# A nanobody against a Planococcus thioredoxin, residue by residue

The starting design was a nanobody (VHH) set against a helix, strand residues and nearby loops of its target, a thiol-disulfide isomerase/thioredoxin from Planococcus. Nothing was measured in a lab: every structure and every outcome was computed.

Target sequence: MKSKGVVFVQQLATMDEVKLFEASPDLNFLYVLTTGCGVCHALLPQIEEVFAEYPNIQTRQVNAADISELAGHLSIFTAPVLILFSDGKEILREARFVHIDEFDQKIAKIYKGFYS

Starting nanobody: QVQLVESGGGLVQAGGSLRLSCAASGITSDILFRAWYRQDPGKQRALVARIFGTGRTDYDDSVKGRFTISRDNAKNTVHLQMNSLKPEDTAVYYCNAFLLDDYPDYWGQGTQVTVSS

Folding the sequences together gives this model.
């Protein structure tokens, strides 16, 4: 039986780190949360479980409260926001009340096209 | 409806060149990448080259330095310039477009490339 590992999502702390992560080659996933967000806390473990199945996708998180210009840069109006980038281009976005099975299906299609 | 049409295949002697073209129509969604794959008899299709919307390119190691993928946005066409061809490059070549769409993965019907020794 394959053990499901929960991938720890490394936190970004500065706008420069966010921009470098966005621009990284291939597939990069950013989880945007904010301080005191109960929905963010409840969703993150499920997101980590999803991305355990897609090891070639880099994952990071960022707290919008830590970076004053982040909301303007990424057009953030609520939390959480889930953003997938390819070569600096946002290619998938979900916000707030994410249906995890539908999100996983979207990631799987993109991953298969990219790595198969 | 998305359609991809390959052209430019054929028979060429080893050391020669071919230029494959793939014209696309009906694309209404953002493009993640355009690509060329090859299929050998009895095998699965394998990536040869791709070009992302940003212009970044990937190549299979066996074709680096010999093949060049390029894009002509005005004609909605991608090309594969195949130089210094070898008999092992013989295959059916398929163009591919991967779009940000509910049904993302589109293929042409293929064009035969045959390299004689």
């Amino acid at each position: 039986m394959k053990s499901k590992g929960v991938v720890f999502v490394q936190q970004l702390a500065t706008m420069d780190e966010v921009k470098l992560f966005e621009a990284s080659p291939d597939l990069n996933f950013l989880y945007v949360l904010t301080t005191g967000c109960g929905v963010c806390h409840a969703l993150l473990p499920q997101i980590e479980e999803v991305f355990a199945e897609y090891p070639n996708i880099q994952t990071r998180q960022v707290n919008a409260a830590d970076i004053s210009e982040l909301a303007g840069h990424l057009s953030i109006f609520t939390a959480p926001v889930l953003i997938l980038f390819s070569d600096g281009k946002e290619i998938l976005r979900e916000a707030r009340f994410v249906h995890i099975d539908e999100f996983d299906q979207k990631i799987a299609k993109i991953y298969k096209g990219f790595y198969s | 409806q998305v359609q991809l049409v390959e052209s430019g295949g054929g028979l060429v002697q080893a050391g020669g060149s071919l230029r494959l073209s793939c014209a696309a129509s009906g694309i209404t969604s953002d493009i993640l990448f355009r690509a060329w794959y090859r299929q050998d008899p009895g095998k699965q299709r394998a990536l040869v080259a791709r070009i992302f919307g940003t212009g970044r390119t990937d190549y299979d190691d066996s074709v680096k330095g010999r093949f060049t993928i390029s894009r002509d946005n005005a004609k909605n066409t991608v090309h594969l310039q195949m130089n210094s061809l070898k008999p092992e490059d013989t295959a059916v070549y398929y163009c591919n477009a991967f779009l940000l769409d509910d049904y993302p993965d589109y293929w042409g019907q293929g064009t035969q490339v045959t390299v004689s020794s």

Numbering is sequential along each chain and follows no antibody scheme. In the binder's CDR1, D30 formed a salt bridge with target K89, L32 lay against target I91 and F114, and F33 covered target G113 and F114. In CDR2, R50 and F52 met target F114, T54 hydrogen-bonded to target D87, R56 paired with target D26 and D87, and D58 sat near the like charge of D26. In CDR3, F98 rested on target I110 and G113, L100 touched target I91, and D102 made a backbone hydrogen bond with target K109.

Each trial made one replacement in the working design, meaning the best design up to that point.

## 1. F98N

Replacing binder F98 with asparagine was predicted to weaken binding. The phenyl ring had rested on I110 and G113 of the target helix, and without it the nanobody could not be placed reliably. Glycine leaves a helix surface open to a large, flat neighbour, a role that a small polar amide probably could not fill.

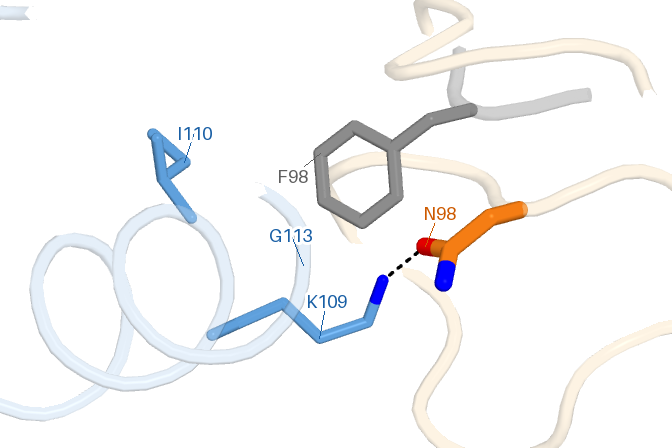
F98N near target K109, I110 and G113, with the old side chain in gray, the new one in orange and target residues in blue. Each close-up shows one of several predicted models, with close polar atoms joined by dashes; a bond that most other predictions lack is treated as absent in the text.

## 2. R56D

With R56D in CDR2, computed binding went down. Arginine had formed salt bridges with target D26 and D87. The variant had no dependable pose, so its contacts were unknown, but reversing the charge beside these acidic loop residues plausibly turned attraction into repulsion.

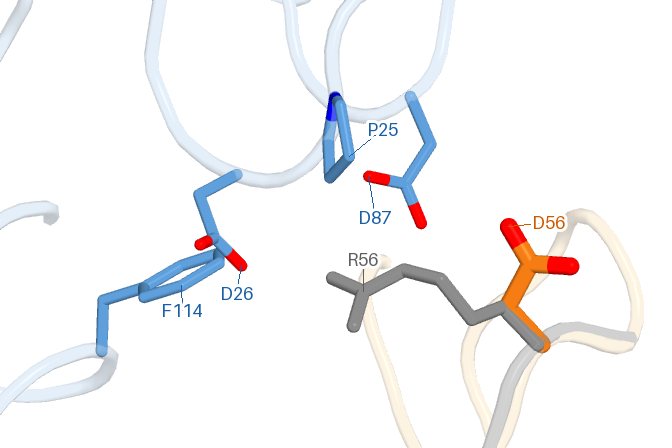
R56D laid onto the earlier design's pose, with target P25, D26, D87 and F114.

## 3. L32D

The L32D variant was expected to be a weaker binder. This CDR1 leucine had lain against target I91 and F114, and no convincing arrangement of the complex emerged with aspartate. Burying a carboxylate against nonpolar side chains strips away its water without supplying a partner, a likely reason for the loss.

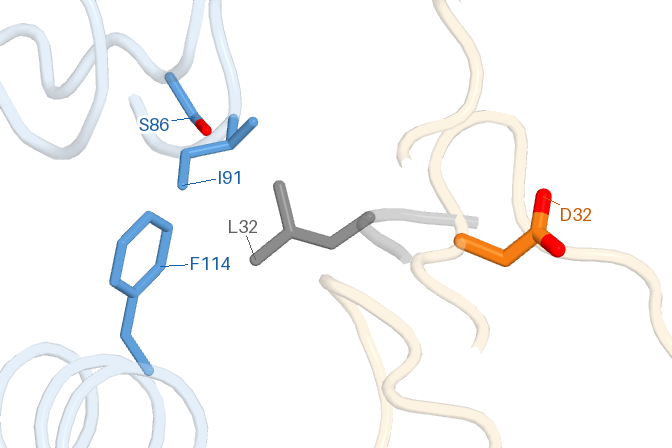
L32D superimposed on the earlier pose, beside target S86, I91 and F114.

## 4. R50I

Predicted binding was weaker with R50I. The binder's arginine had both leaned on target F114 and hydrogen-bonded to its backbone. Isoleucine is shorter and has no side-chain donor, which may explain the result, although the variant's placement was too uncertain to inspect. The starting sequence remained the working design.

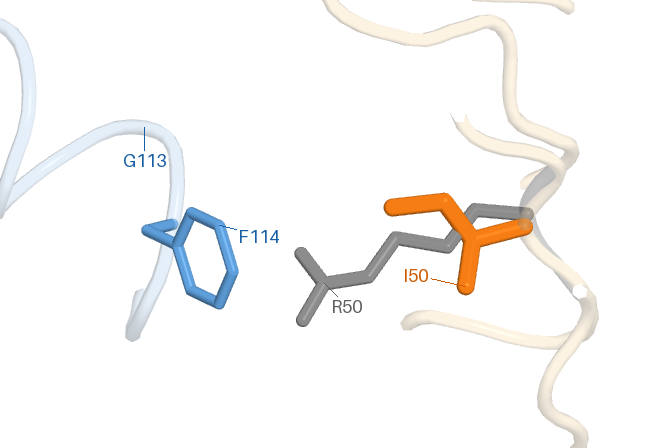
R50I overlaid on the earlier pose, with target G113 and F114.

## 5. P104E

Computed binding went up sharply with P104E, which entered the working design. Proline at this CDR3 position had made no consistent contact, whereas glutamate formed a salt bridge with K109 on the target helix. Next door, binder Y103 gained a hydrogen bond to the backbone of target I91 and contact with L92. Both the added charge and release from proline's backbone constraint may have helped.

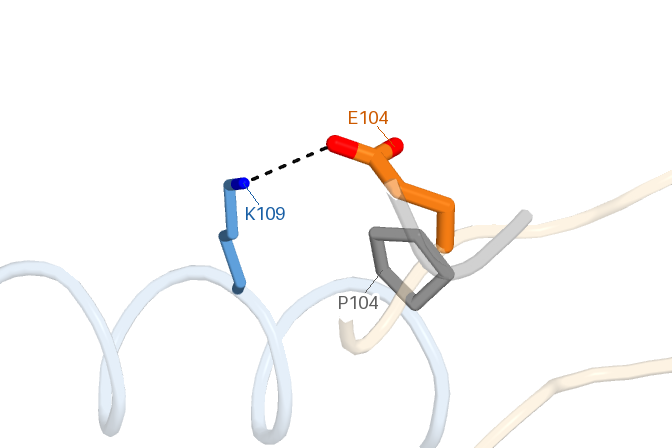
P104E beside target K109.

## 6. Y103V

Y103V was predicted to weaken binding greatly. The binder's tyrosine had spanned two parts of the target, meeting the I91 backbone and L92 on the strand and K106, K109 and I110 on the helix. Valine kept only the helix contacts, and binder L100 lost touch with target K89. New helix contacts from binder R50 and F98 did not compensate, suggesting that tyrosine's reach to the strand mattered.

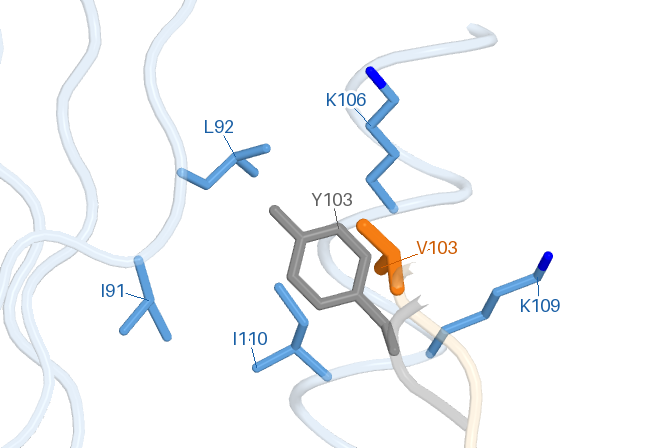
Y103V among target I91, L92, K106, K109 and I110.

## 7. E104W

With E104W, the nanobody was expected to be a weaker binder. The salt bridge to target K109 disappeared, and tryptophan found no lasting contact in exchange. A large aromatic surface was apparently no substitute for negative charge near this lysine, and glutamate stayed.

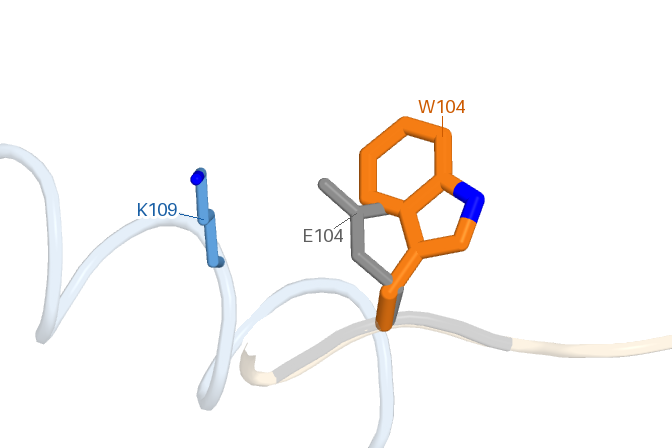
E104W next to target K109.

## 8. R50Y

Replacing binder R50 with tyrosine made predicted binding much weaker. Arginine had donated a hydrogen bond to the backbone of target F114, and the variant could not be positioned with any certainty. Tyrosine can also donate a hydrogen bond, but its rigid ring probably could not deliver the donor to the same spot.

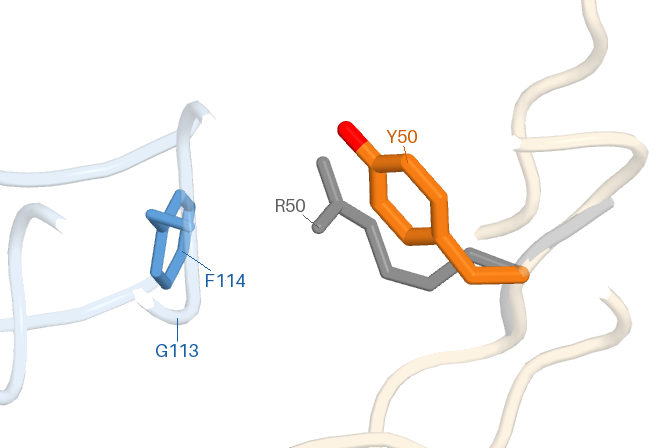
R50Y placed on the earlier pose, near target G113 and F114.

## 9. L100V

L100V left computed binding about the same. Leucine in CDR3 had touched target K89 and I91, while the shorter valine reached only I91. Nonpolar contact with K89 therefore seemed to contribute little. The working design kept leucine.

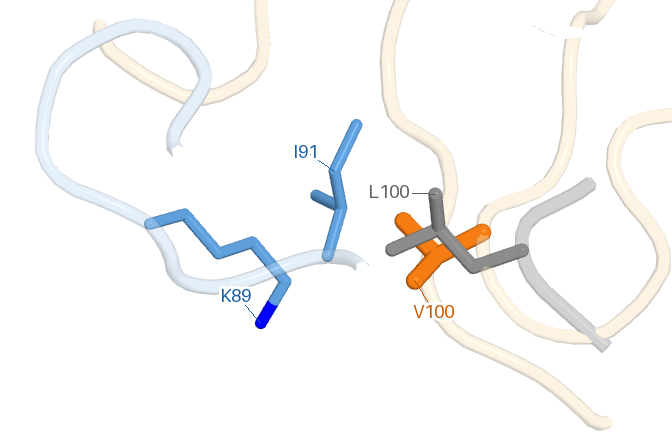
L100V with target K89 and I91.

## 10. T54F

Computed binding went down with T54F. Threonine in CDR2 had sat against target D87, and phenylalanine spread across S86, D87 and K89. Elsewhere, binder D30 lost its salt bridge to target K89 and binder L32 lost contact with target F114, although binder D58 no longer sat close to the like-charged target D26. A bulky ring on this polar patch may have disturbed the neighbouring fit more than it added.

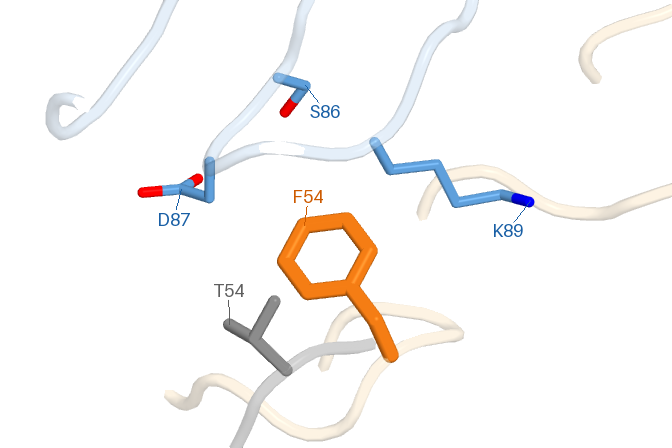
T54F alongside target S86, D87 and K89.

## 11. E104D

Predicted binding was essentially unchanged by E104D, and glutamate was retained. The shorter aspartate held no consistent contact with the target, so the salt bridge to K109 was lost at little cost. Since both acids did better than proline or tryptophan, negative charge in this region may have mattered more than one precisely formed ion pair.

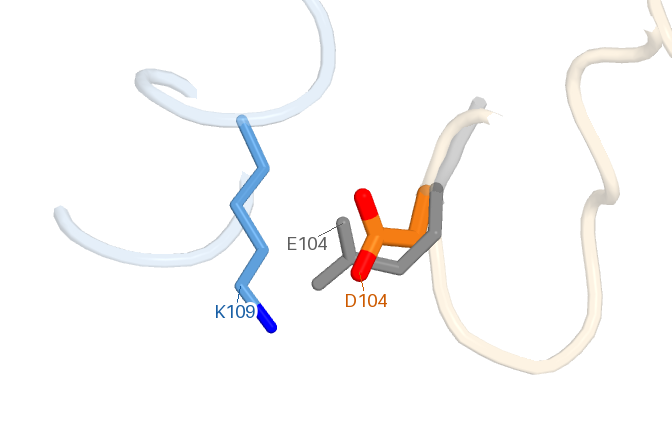
E104D near target K109.

## 12. L100R

L100R was predicted to strengthen binding and was carried forward. Where leucine had lain against target K89 and I91, arginine hydrogen-bonded to the backbone of target E90. Binder F98 also gained contact with target I110 and F114, while binder L32 lost F114. A long side chain ending in a donor seemed to suit the accessible backbone of this strand.

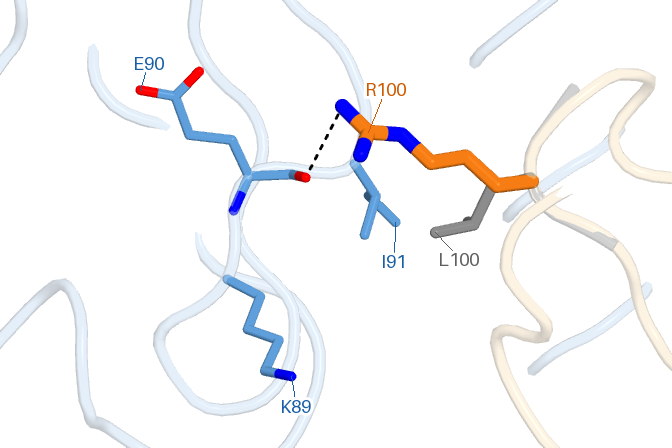
L100R beside target K89, E90 and I91.

## 13. L32I

The L32I variant was expected to be a stronger binder, and it became the working design. By this stage the binder's leucine touched only target I91, whereas isoleucine reached both I91 and F114. Binder Y103 also gained packing against I91. Leucine and isoleucine are isomers, so the benefit probably came from shape, with a branch nearer the backbone fitting this hydrophobic patch better.

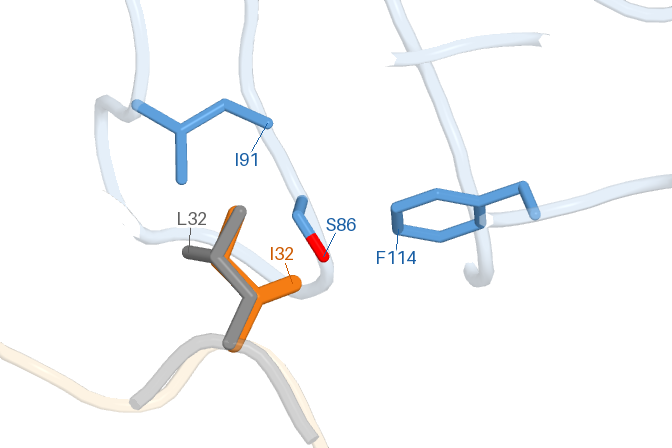
L32I with target S86, I91 and F114.

## 14. R50Y

Tried again in the updated working design, R50Y sent computed binding down steeply. Arginine had rested on target F114 and hydrogen-bonded to its backbone, and tyrosine once more yielded no trustworthy pose. The gains at binder positions 32 and 100 had apparently not reduced the dependence on this arginine.

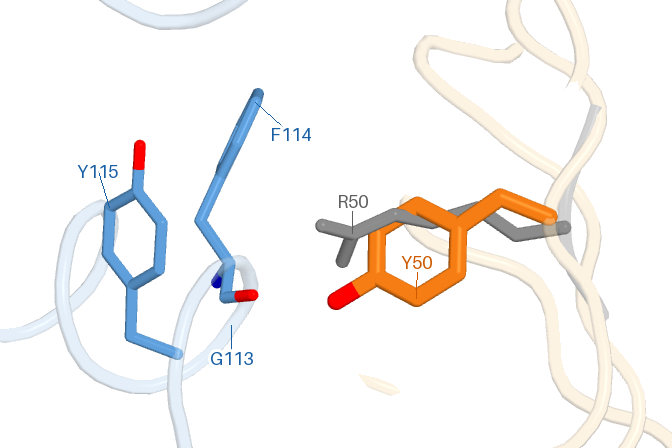
R50Y laid over the earlier pose, with target G113, F114 and Y115.

## 15. F33L

Predicted binding was far weaker with F33L. The CDR1 ring had covered target G113 and F114, but leucine touched only F114. Target K109 also lost its backbone hydrogen bond with binder D102 and its packing with binder E104. Hydrophobicity alone seemed insufficient here, and a flat ring over the glycine may have helped seat the binder along the helix.

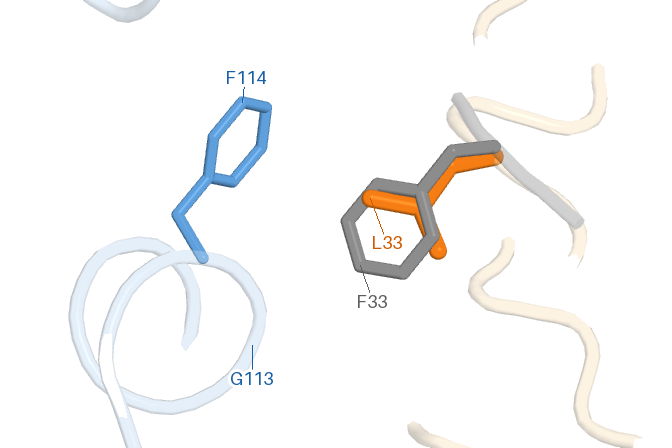
F33L against target G113 and F114.

## 16. F52L

F52L made no appreciable difference to computed binding and was not adopted. Leucine kept the contact with target F114 and added D87. Binder R100 gained a salt bridge to target E90 and a hydrogen bond to the I91 backbone. Meanwhile, binder T54 lost its hydrogen bond to target D87, binder R56 left target P25, and binder D58 was no longer near target D26. These shifts may have cancelled out.

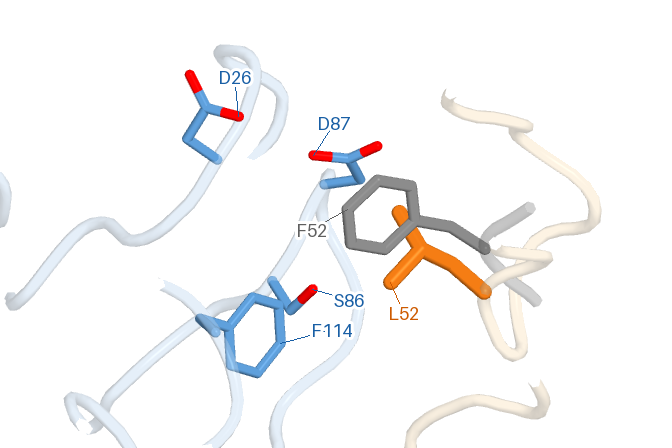
F52L among target D26, S86, D87 and F114.

## 17. R100Q

With R100Q, predicted binding stayed about level, so arginine remained. Both side chains hydrogen-bonded to the backbone of target E90 and touched I91, and glutamine added a hydrogen bond to target K89. A neutral residue doing as well suggested that the advantage over leucine and valine lay in hydrogen bonding more than in positive charge.

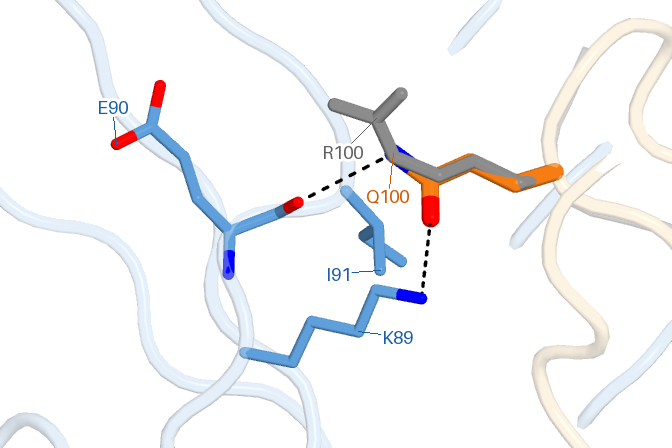
R100Q near target K89, E90 and I91.

## 18. F98Q

The F98Q variant was expected to be a much weaker binder. Phenylalanine had nestled against target I110, G113 and F114, and glutamine traded all of this for a hydrogen bond to the K109 backbone. Binder D102 lost its own bond to K109, and binder R56 lost contact with target P25. As with asparagine, a polar amide appeared unable to replace a ring on this nonpolar surface.

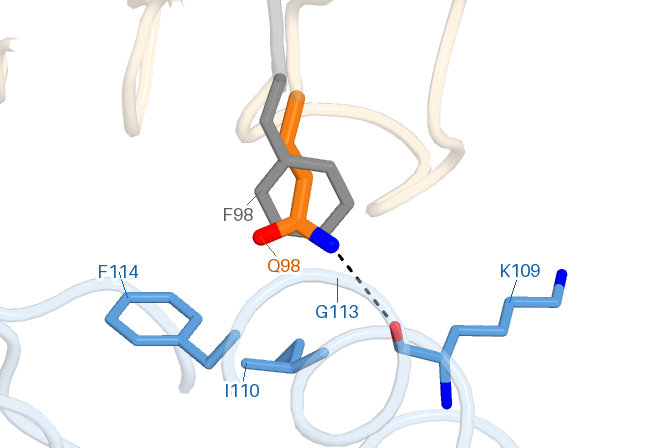
F98Q with target K109, I110, G113 and F114.

## 19. D105S

Computed binding went up with D105S, and the replacement was kept. This CDR3 aspartate had only grazed target G113, and serine made no persistent contact, so the contacts did not explain the gain.

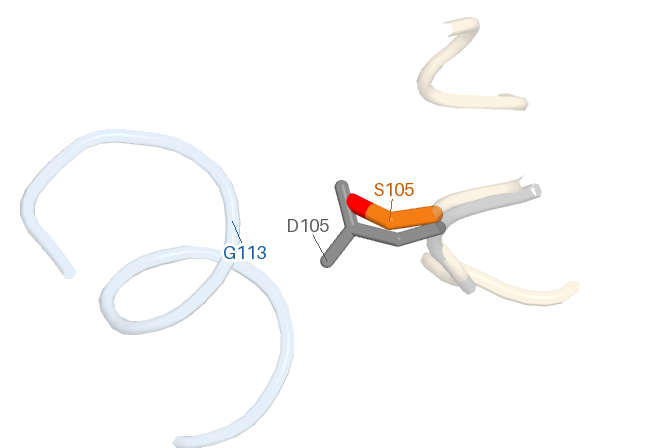
D105S near target G113.

## The resulting design

The best design overall carried L32I + L100R + P104E + D105S. Its predicted binding was far stronger than that of the start, and its interface was modelled with confidence.

Final nanobody: QVQLVESGGGLVQAGGSLRLSCAASGITSDIIFRAWYRQDPGKQRALVARIFGTGRTDYDDSVKGRFTISRDNAKNTVHLQMNSLKPEDTAVYYCNAFLRDDYESYWGQGTQVTVSS

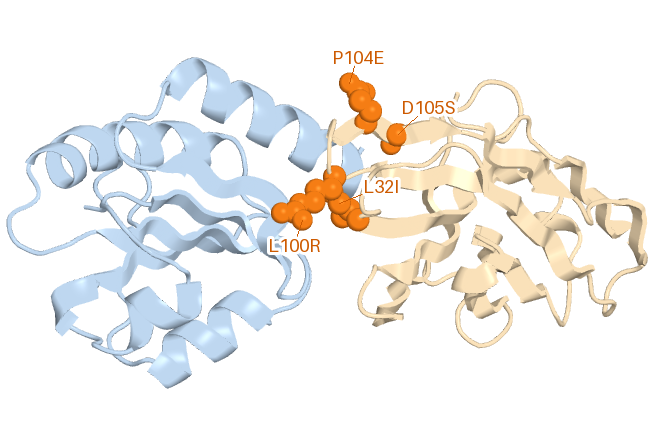
The whole final complex, with the target in pale blue, the binder in pale orange and the side chains that differ from the start as orange spheres.

## What this target wants from a binder

The predictions favored aromatic rings at binder positions 33 and 98, covering the target helix around I110, G113 and F114, and tyrosine at 103, linking that helix to the strand at I91 and L92. They also favored arginine at binder position 50, for the backbone of target F114, and at 56, for the acidic target pair D26 and D87.

Around this core, binder position 32 did best with isoleucine against target I91 and F114. Position 100 suited a long hydrogen-bond donor, arginine or glutamine, reaching the target E90 backbone, and position 104 suited either acid, with target K109 nearby. Position 52 accepted phenylalanine or leucine, and serine was preferred to aspartate at 105 for no evident structural reason.

The predictions disfavored polar amides at 98, aspartate at 32 or 56, smaller aliphatic residues at 33 or 103, and isoleucine or tyrosine at 50. Proline or tryptophan at 104 and phenylalanine at 54 also fared worse. Overall, they favored well-fitted nonpolar side chains over the target's hydrophobic patch, bordered by matching charges and donors able to reach its backbone.